Fitting a minibinder to the loops of ferredoxin

The site on ferredoxin considered here poses a problem of mixed chemistry. Its cysteine-containing loops present hydrocarbon side chains next to exposed polar backbone, with lysines and arginines around them. A binder has to cover the greasy parts while replacing the water it displaces from the polar ones.

The ferredoxin target: MSSLTCSLVKERCIACGLCAVYAPEIFDYDEEGIVLFTQEPTSTHQYIANDQYDATLKAYQKCPVRAILIEKE

The starting minibinder, 94 residues long: PHLKYFSGTLKELAEVVRHELRKLFRTLSKEEFRAKLIEIAMDYNEGAERLGASEEDIEAVADAFAKIAKNLDDDEAAEDAFDEADDALDEAAQ

Structure prediction before any mutation:
């Protein structure tokens, strides 16, 4: 079973608010609107459950500044 | 414009994006420009991917767009970021 790892490039994030539109169970925002992981707010890497792959990929694709990166392992 | 459906080359896409962003920066308020930059960046990413740009090149352009968005209130920093975007767009088009 392959896994999907999601990485955040927080310094690239421009607080556009789109990440949680596409993947509300994965992403949240700090007080400045910078993306974080809901379940691991201090981490910049998280394994993504299979049922969240499509939503996470959409958030990656739609981020205007590629602040969300994915790696399939 | 409909950049994600752009039917030209990567070089032509880069030229359209560069021209549009600089024009809009001169003519829109900073808040209106920021909204347009987000829209253009999303459309560029989809169009460039479709036209065969590598993810590395798209990521470099995206980084430059982020710097433009973060420096809108400092004209010198914004101009430097525009210059960085020009370079990244040119690299993606090669």
């Amino acid at each position: 079973m392959s896994s999907l790892t999601c990485s955040l490039v927080k310094e690239r994030c421009i607080a556009c608010g789109l990440c949680a539109v596409y993947a509300p169970e994965i992403f949240d925002y700090d007080e400045e609107g910078i993306v974080l992981f809901t379940q691991e707010p201090t981490s910049t890497h998280q394994y993504i459950a299979n049922d969240q792959y499509d939503a996470t990929l959409k958030a990656y694709q739609k981020c205007p500044v590629r602040a969300i990166l994915i790696e399939k392992e | 414009p409909h950049l994600k459906y752009f039917s030209g080359t990567l070089k032509e896409l880069a030229e359209v994006v560069r021209h549009e962003l600089r024009k809009l920066f001169r003519t829109l308020s900073k808040e209106e420009f920021r909204a347009k930059l987000i829209e253009i960046a999303m459309d560029y990413n989809e169009g460039a991917e479709r036209l065969g740009a590598s993810e590395e090149d798209i990521e470099a352009v995206a980084d430059a767009f982020a710097k433009i968005a973060k420096n809108l209130d400092d004209d010198e920093a914004a101009e430097d970021a525009f210059d960085e975007a020009d370079d990244a767009l040119d690299e993606a088009a090669q």

The structures and outcomes here were all computed, with the effect of each edit inferred from a predicted complex rather than measured. The binder met the target through its second helix, which held R34 to E46, and its third, which held E55 to K70. Each step edited the binder and was compared with the working design, the best one up to that point.

The first step changed M to Y at position 42, in the second helix, and was predicted to hurt binding badly. The methionine had rested against the target's L18, K62 and P64, but with tyrosine the model could not place the binder reliably. A broad, rigid ring probably fitted poorly where a narrower aliphatic chain had lain.

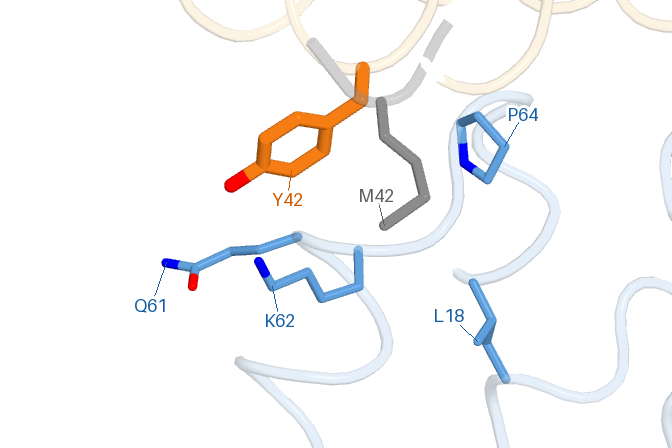
M to Y at binder position 42, with the old side chain in gray, the new one in orange and target L18, Q61, K62 and P64 in blue. Only one of the repeated predictions is pictured each time, with dashes for its possible hydrogen bonds; a bond that most other predictions lack is treated as absent in the text.

Next came A to I at position 41, a variant predicted to bind far worse. The alanine's methyl group had sat against the target's P64, and isoleucine left no dependable binding arrangement. Hydrocarbon suits a proline ring, so the likelier trouble was a lack of room.

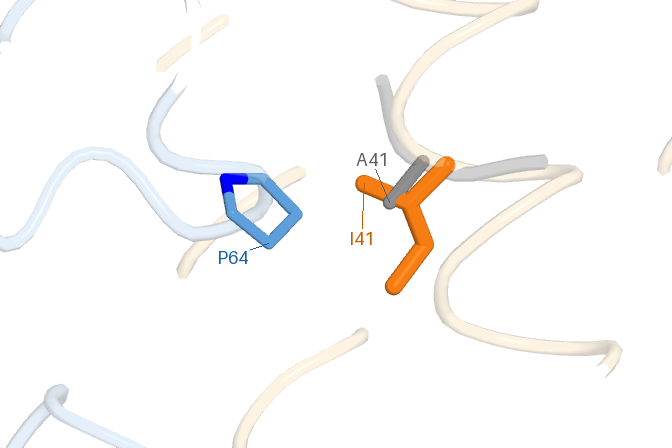
A to I at binder position 41, beside target P64.

Introducing E to Y at position 46 together with E to L at position 55 lowered predicted binding sharply. Binder E46 had formed a salt bridge with target K62, while binder E55 had paired with target R66 and hydrogen-bonded to Y60. Neither replacement could supply a negative charge, which may explain why no convincing complex emerged.

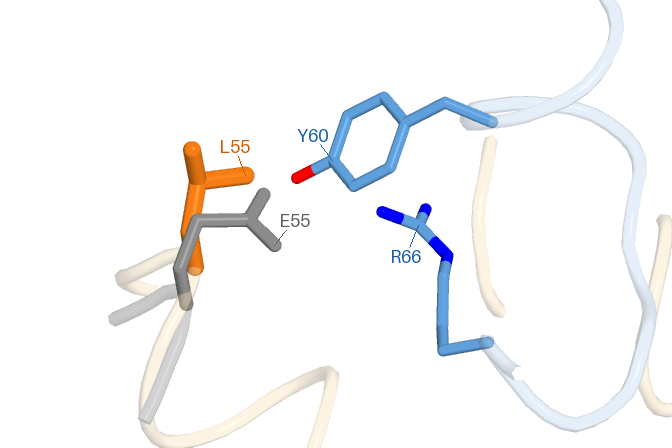
E to L at binder position 55, with target Y60 and R66.

A to S at position 66, in the third helix, was a large gain for predicted binding. Serine kept the alanine's contacts with target R12 and V65 and added a hydrogen bond to the backbone of R12. Its hydroxyl apparently gave that backbone a partner at little cost in space. This became the working design.

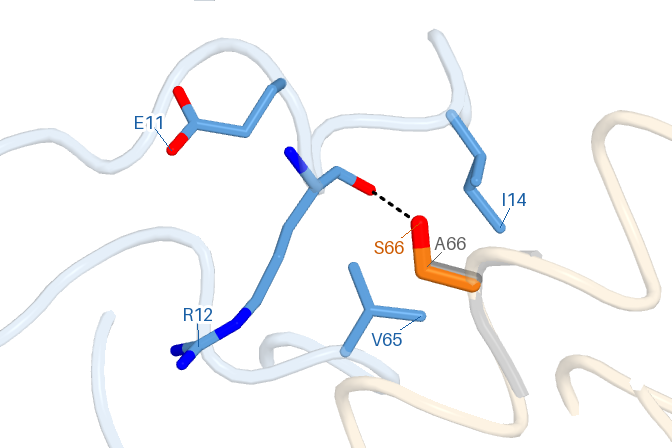
A to S at binder position 66, among target E11, R12, I14 and V65.

Once N to K at position 45 was introduced, the design became a much weaker binder in the prediction. The asparagine had hydrogen-bonded to the backbone of target P64 and lain against R66. With lysine, the binder's placement became uncertain, perhaps because a long, positive side chain was unwelcome beside an arginine.

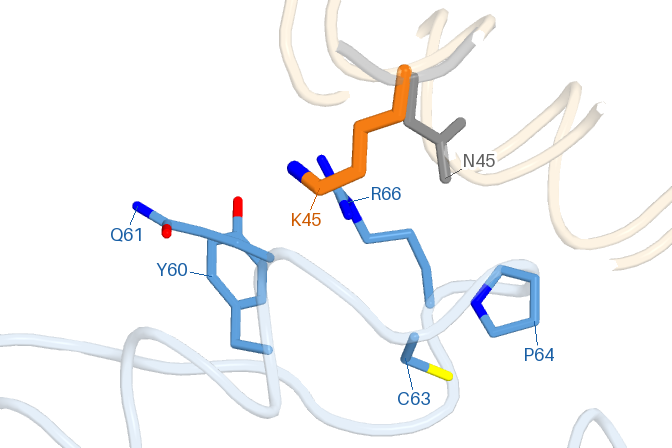
N to K at binder position 45, with the designs superimposed near target C63, P64 and R66.

With N to H at the same position, predicted binding went down steeply. Histidine kept the hydrogen bond and the R66 contact and also leaned on target P64, but binder E55 lost its salt bridge to R66. The ring may have disturbed that arginine. Together, the two replacements suggested that asparagine's compact shape mattered as well as its hydrogen bonding.

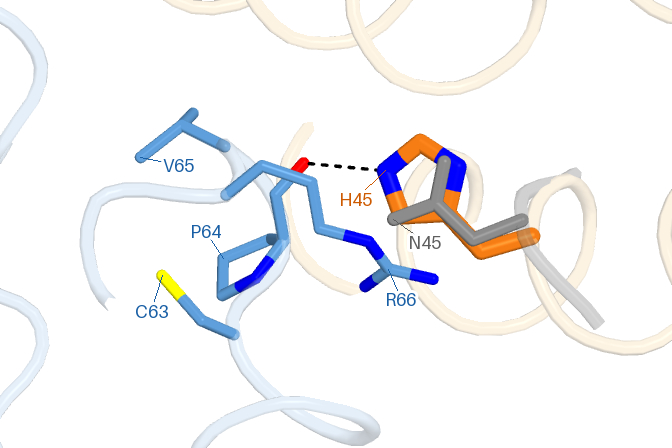
N to H at binder position 45, with target C63, P64, V65 and R66.

Changing A to Y at position 41 and E to Y at position 59 was predicted to hurt binding severely. Binder A41 had touched target P64, and E59 had lain against target L69 and R12, forming a salt bridge with the latter. The model found no trustworthy fit. Crowding at 41 would agree with the isoleucine result, though this step could not separate the edits.

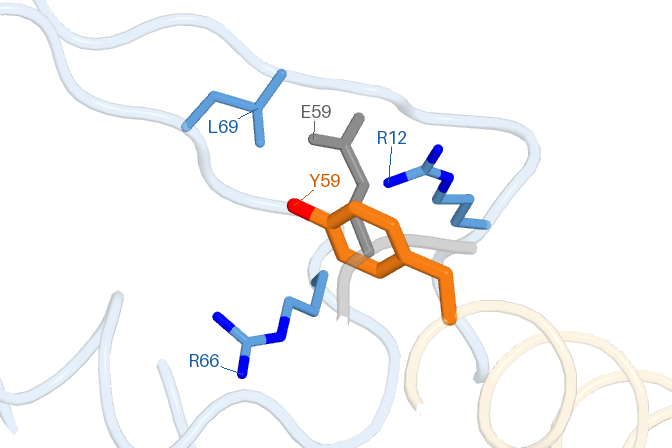
E to Y at binder position 59, near target R12, R66 and L69.

The variant with E to F at position 46 and E to M at position 55 was expected to bind worse. Phenylalanine made no lasting contact and methionine only grazed target Y60, so the salt bridges to K62 and R66 and the hydrogen bond to Y60 were gone. Binder K4 also ended up near target K62, putting like charges together. Again, uncharged replacements seemed a poor match for this basic edge.

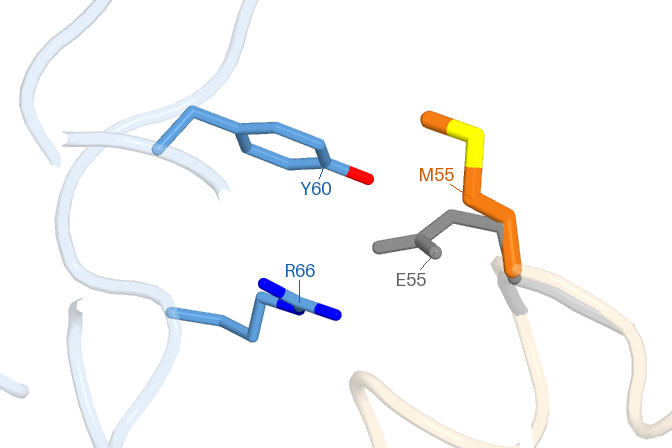
E to M at binder position 55, with target Y60 and R66.

Introducing I to R at position 38 and F to Y at position 65 greatly lowered predicted binding. The isoleucine had covered target I14 and P64, while the phenylalanine had only brushed V65. The variant had no reliable docking position. A charge on that hydrophobic patch was a plausible cause, but the added hydroxyl at 65 could not be ruled out.

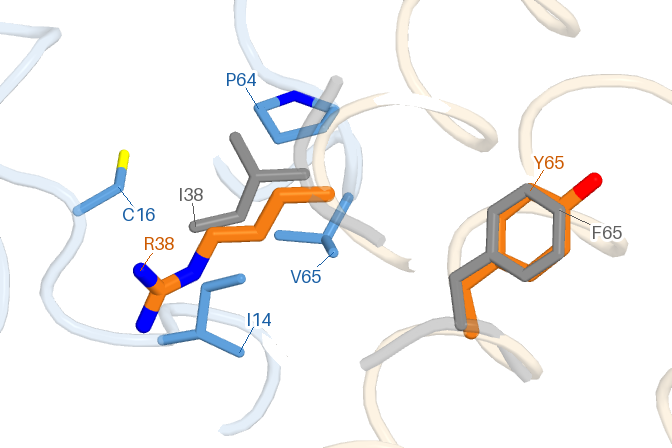
I to R at binder position 38 and F to Y at 65, with target I14, C16, P64 and V65.

I to F at position 38, paired with A to Y at position 62, was a heavy loss for predicted binding. The original residues had fitted against target I14 and P64, and V65 and R66, respectively. The binder now sat differently, and neither ring held a steady contact, suggesting too much bulk at one or both positions.

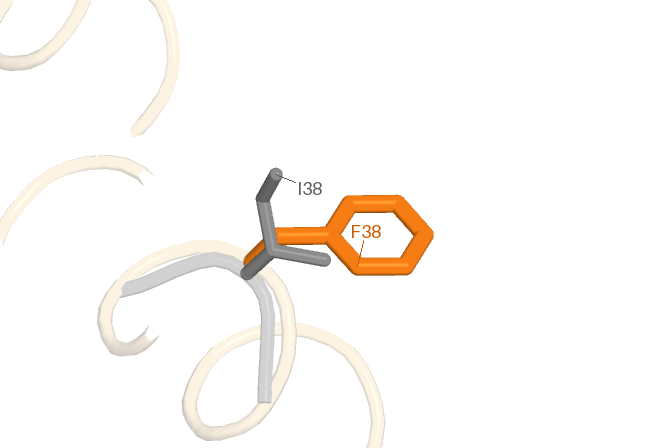
I to F at binder position 38, with the designs superimposed and no target residues drawn.

Once E to L at position 49 was made, the design became a weaker binder in the model. This second-helix glutamate had only skimmed target R66, and leucine made no consistent contact. So small a change in contacts hardly explained the result, although a negative charge near the arginine may have helped at a distance.

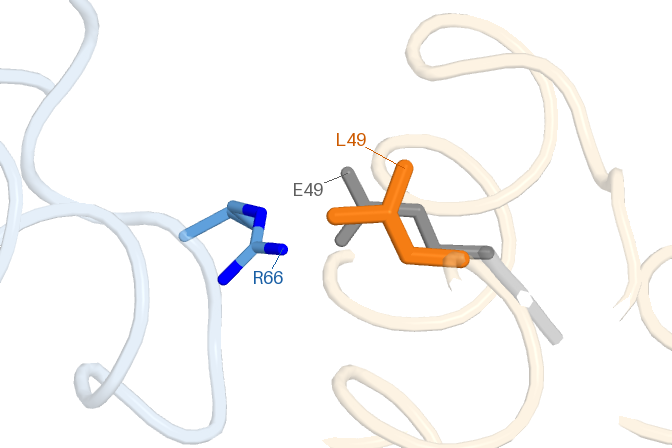
E to L at binder position 49, near target R66.

With I to V at position 38 and A to L at position 62, predicted binding fell a long way, and the complex could not be modelled with confidence. Valine offered less hydrocarbon to target I14 and P64, while leucine needed more room against V65 and R66. Either could have been responsible.

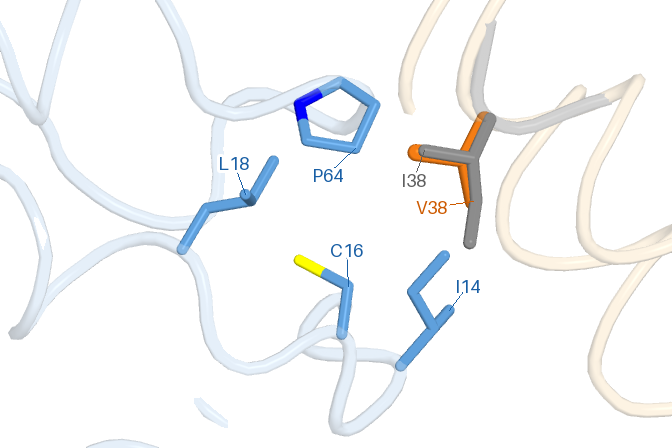
I to V at binder position 38, with the designs superimposed near target I14, C16, L18 and P64.

Changing R to Y at position 34 was predicted to hurt binding. Like the arginine, tyrosine hydrogen-bonded to the backbone of target I14, and it added packing against that residue. The contacts did not account for the loss, a reminder that touching more of the target need not improve a design.

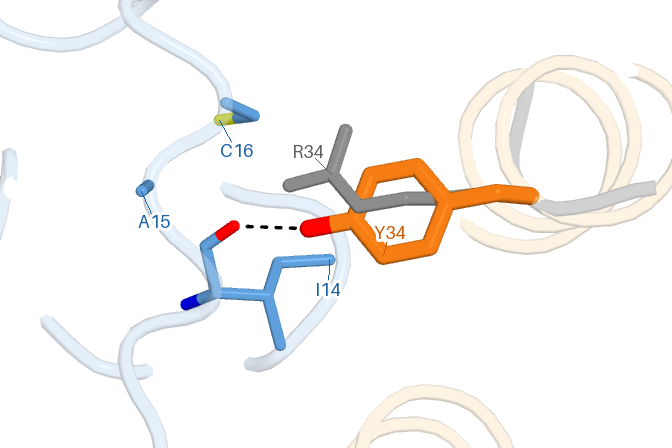
R to Y at binder position 34, with target I14, A15 and C16.

The variant with E to F at position 59 was predicted to bind about as well as the working design. The ring gave up the salt bridge to target R12, kept contact with L69 and settled against R66. Meanwhile, binder E49 replaced E55 as the salt-bridge partner of R66. These gains and losses may have cancelled, and the edit was not kept.

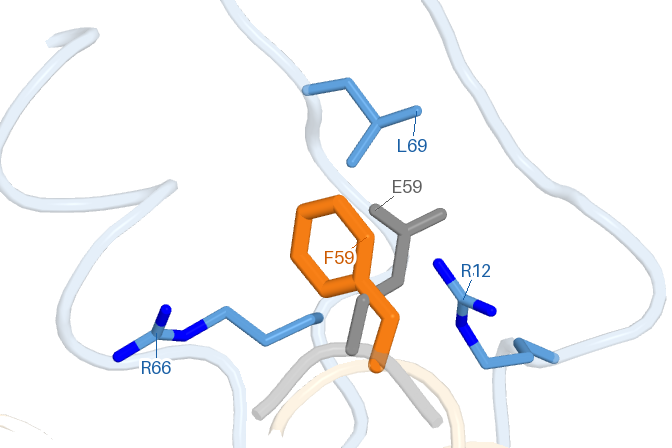
E to F at binder position 59, among target R12, R66 and L69.

Introducing A to F at position 62 lowered predicted binding drastically. The binder shifted to another arrangement, where phenylalanine had no steady contact in place of alanine's fit against target V65 and R66. Here the edit stood alone, supporting the inference that this position lacked room, as the tyrosine and leucine variants had suggested.

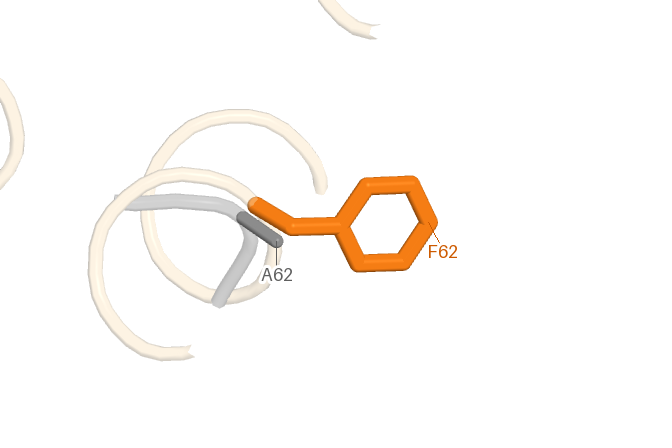
A to F at binder position 62, with the designs superimposed and no target residues drawn.

D to Y at position 63 was a large loss for predicted binding. The aspartate had lain against target R12 and formed a salt bridge with it, and without it the model found no secure placement. Lost charge, added bulk or both may have mattered. Unlike its neighbor at 59, this acid did not tolerate the aromatic replacement tried.

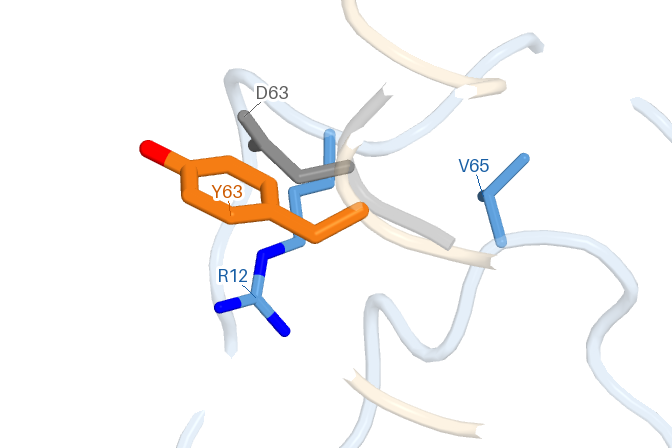
D to Y at binder position 63, beside target R12 and V65.

Once V to A at position 16 and M to I at position 42 were introduced, the design became a tighter binder in the prediction. Position 16, in the first helix, had no steady target contact before or after. At 42, methionine had been touching target L18 and P64, whereas isoleucine touched K62 and P64. The shorter, branched chain may have fitted more snugly, but an indirect effect from 16 remained possible. Both edits entered the working design.

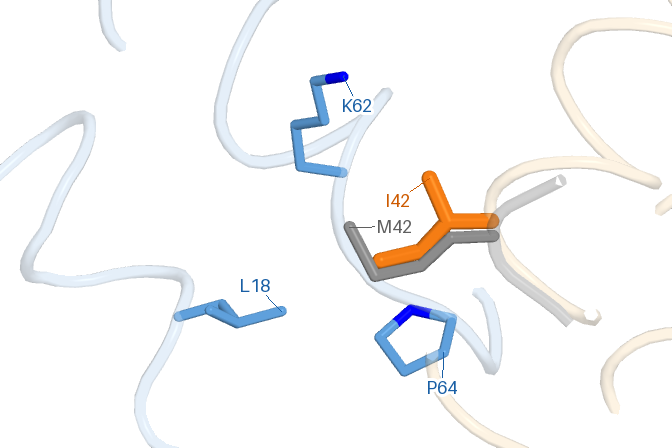
M to I at binder position 42, with target L18, K62 and P64.

The best design overall thus carried A to S at position 66, V to A at position 16 and M to I at position 42. Its interface was modelled with confidence, and its predicted binding was far better than at the start.

The final sequence: PHLKYFSGTLKELAEAVRHELRKLFRTLSKEEFRAKLIEIAIDYNEGAERLGASEEDIEAVADAFSKIAKNLDDDEAAEDAFDEADDALDEAAQ

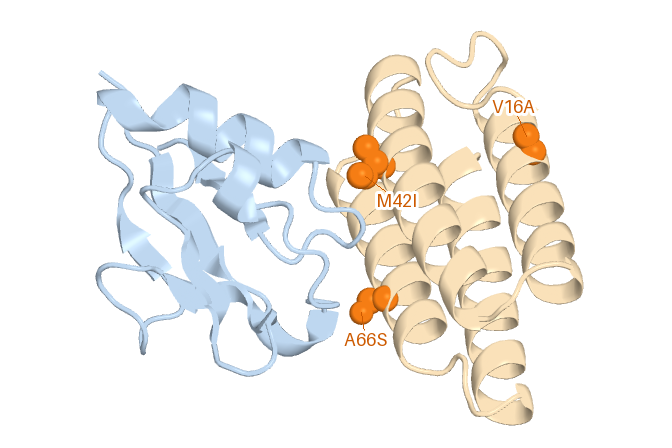
The final complex, with ferredoxin in pale blue, the binder in pale orange and the side chains that differ from the start as orange spheres.

For this target, the predictions favored a close-fitting aliphatic center: binder I38, A41 and I42 around target P64, with I38 also covering I14, and A62 against V65 and R66. The alanines at 41 and 62 appeared to need to stay small, while isoleucine at 38 was only ever replaced alongside other edits. Around that center, the predictions favored polar side chains reaching the target's backbone, with compact S66 at R12, N45 at C63 and P64, and the longer R34 at I14. Binder K70, never varied, reached the backbone of E11 and C13.

At the rim, the predictions favored acids facing the target's basic residues: binder E46 toward K62, E55 and E49 toward R66, and D63 toward R12, with position 59 accepting either glutamate or phenylalanine. They argued against bulky rings in the center, lysine or histidine at 45, and trading the other rim acids for hydrophobic side chains.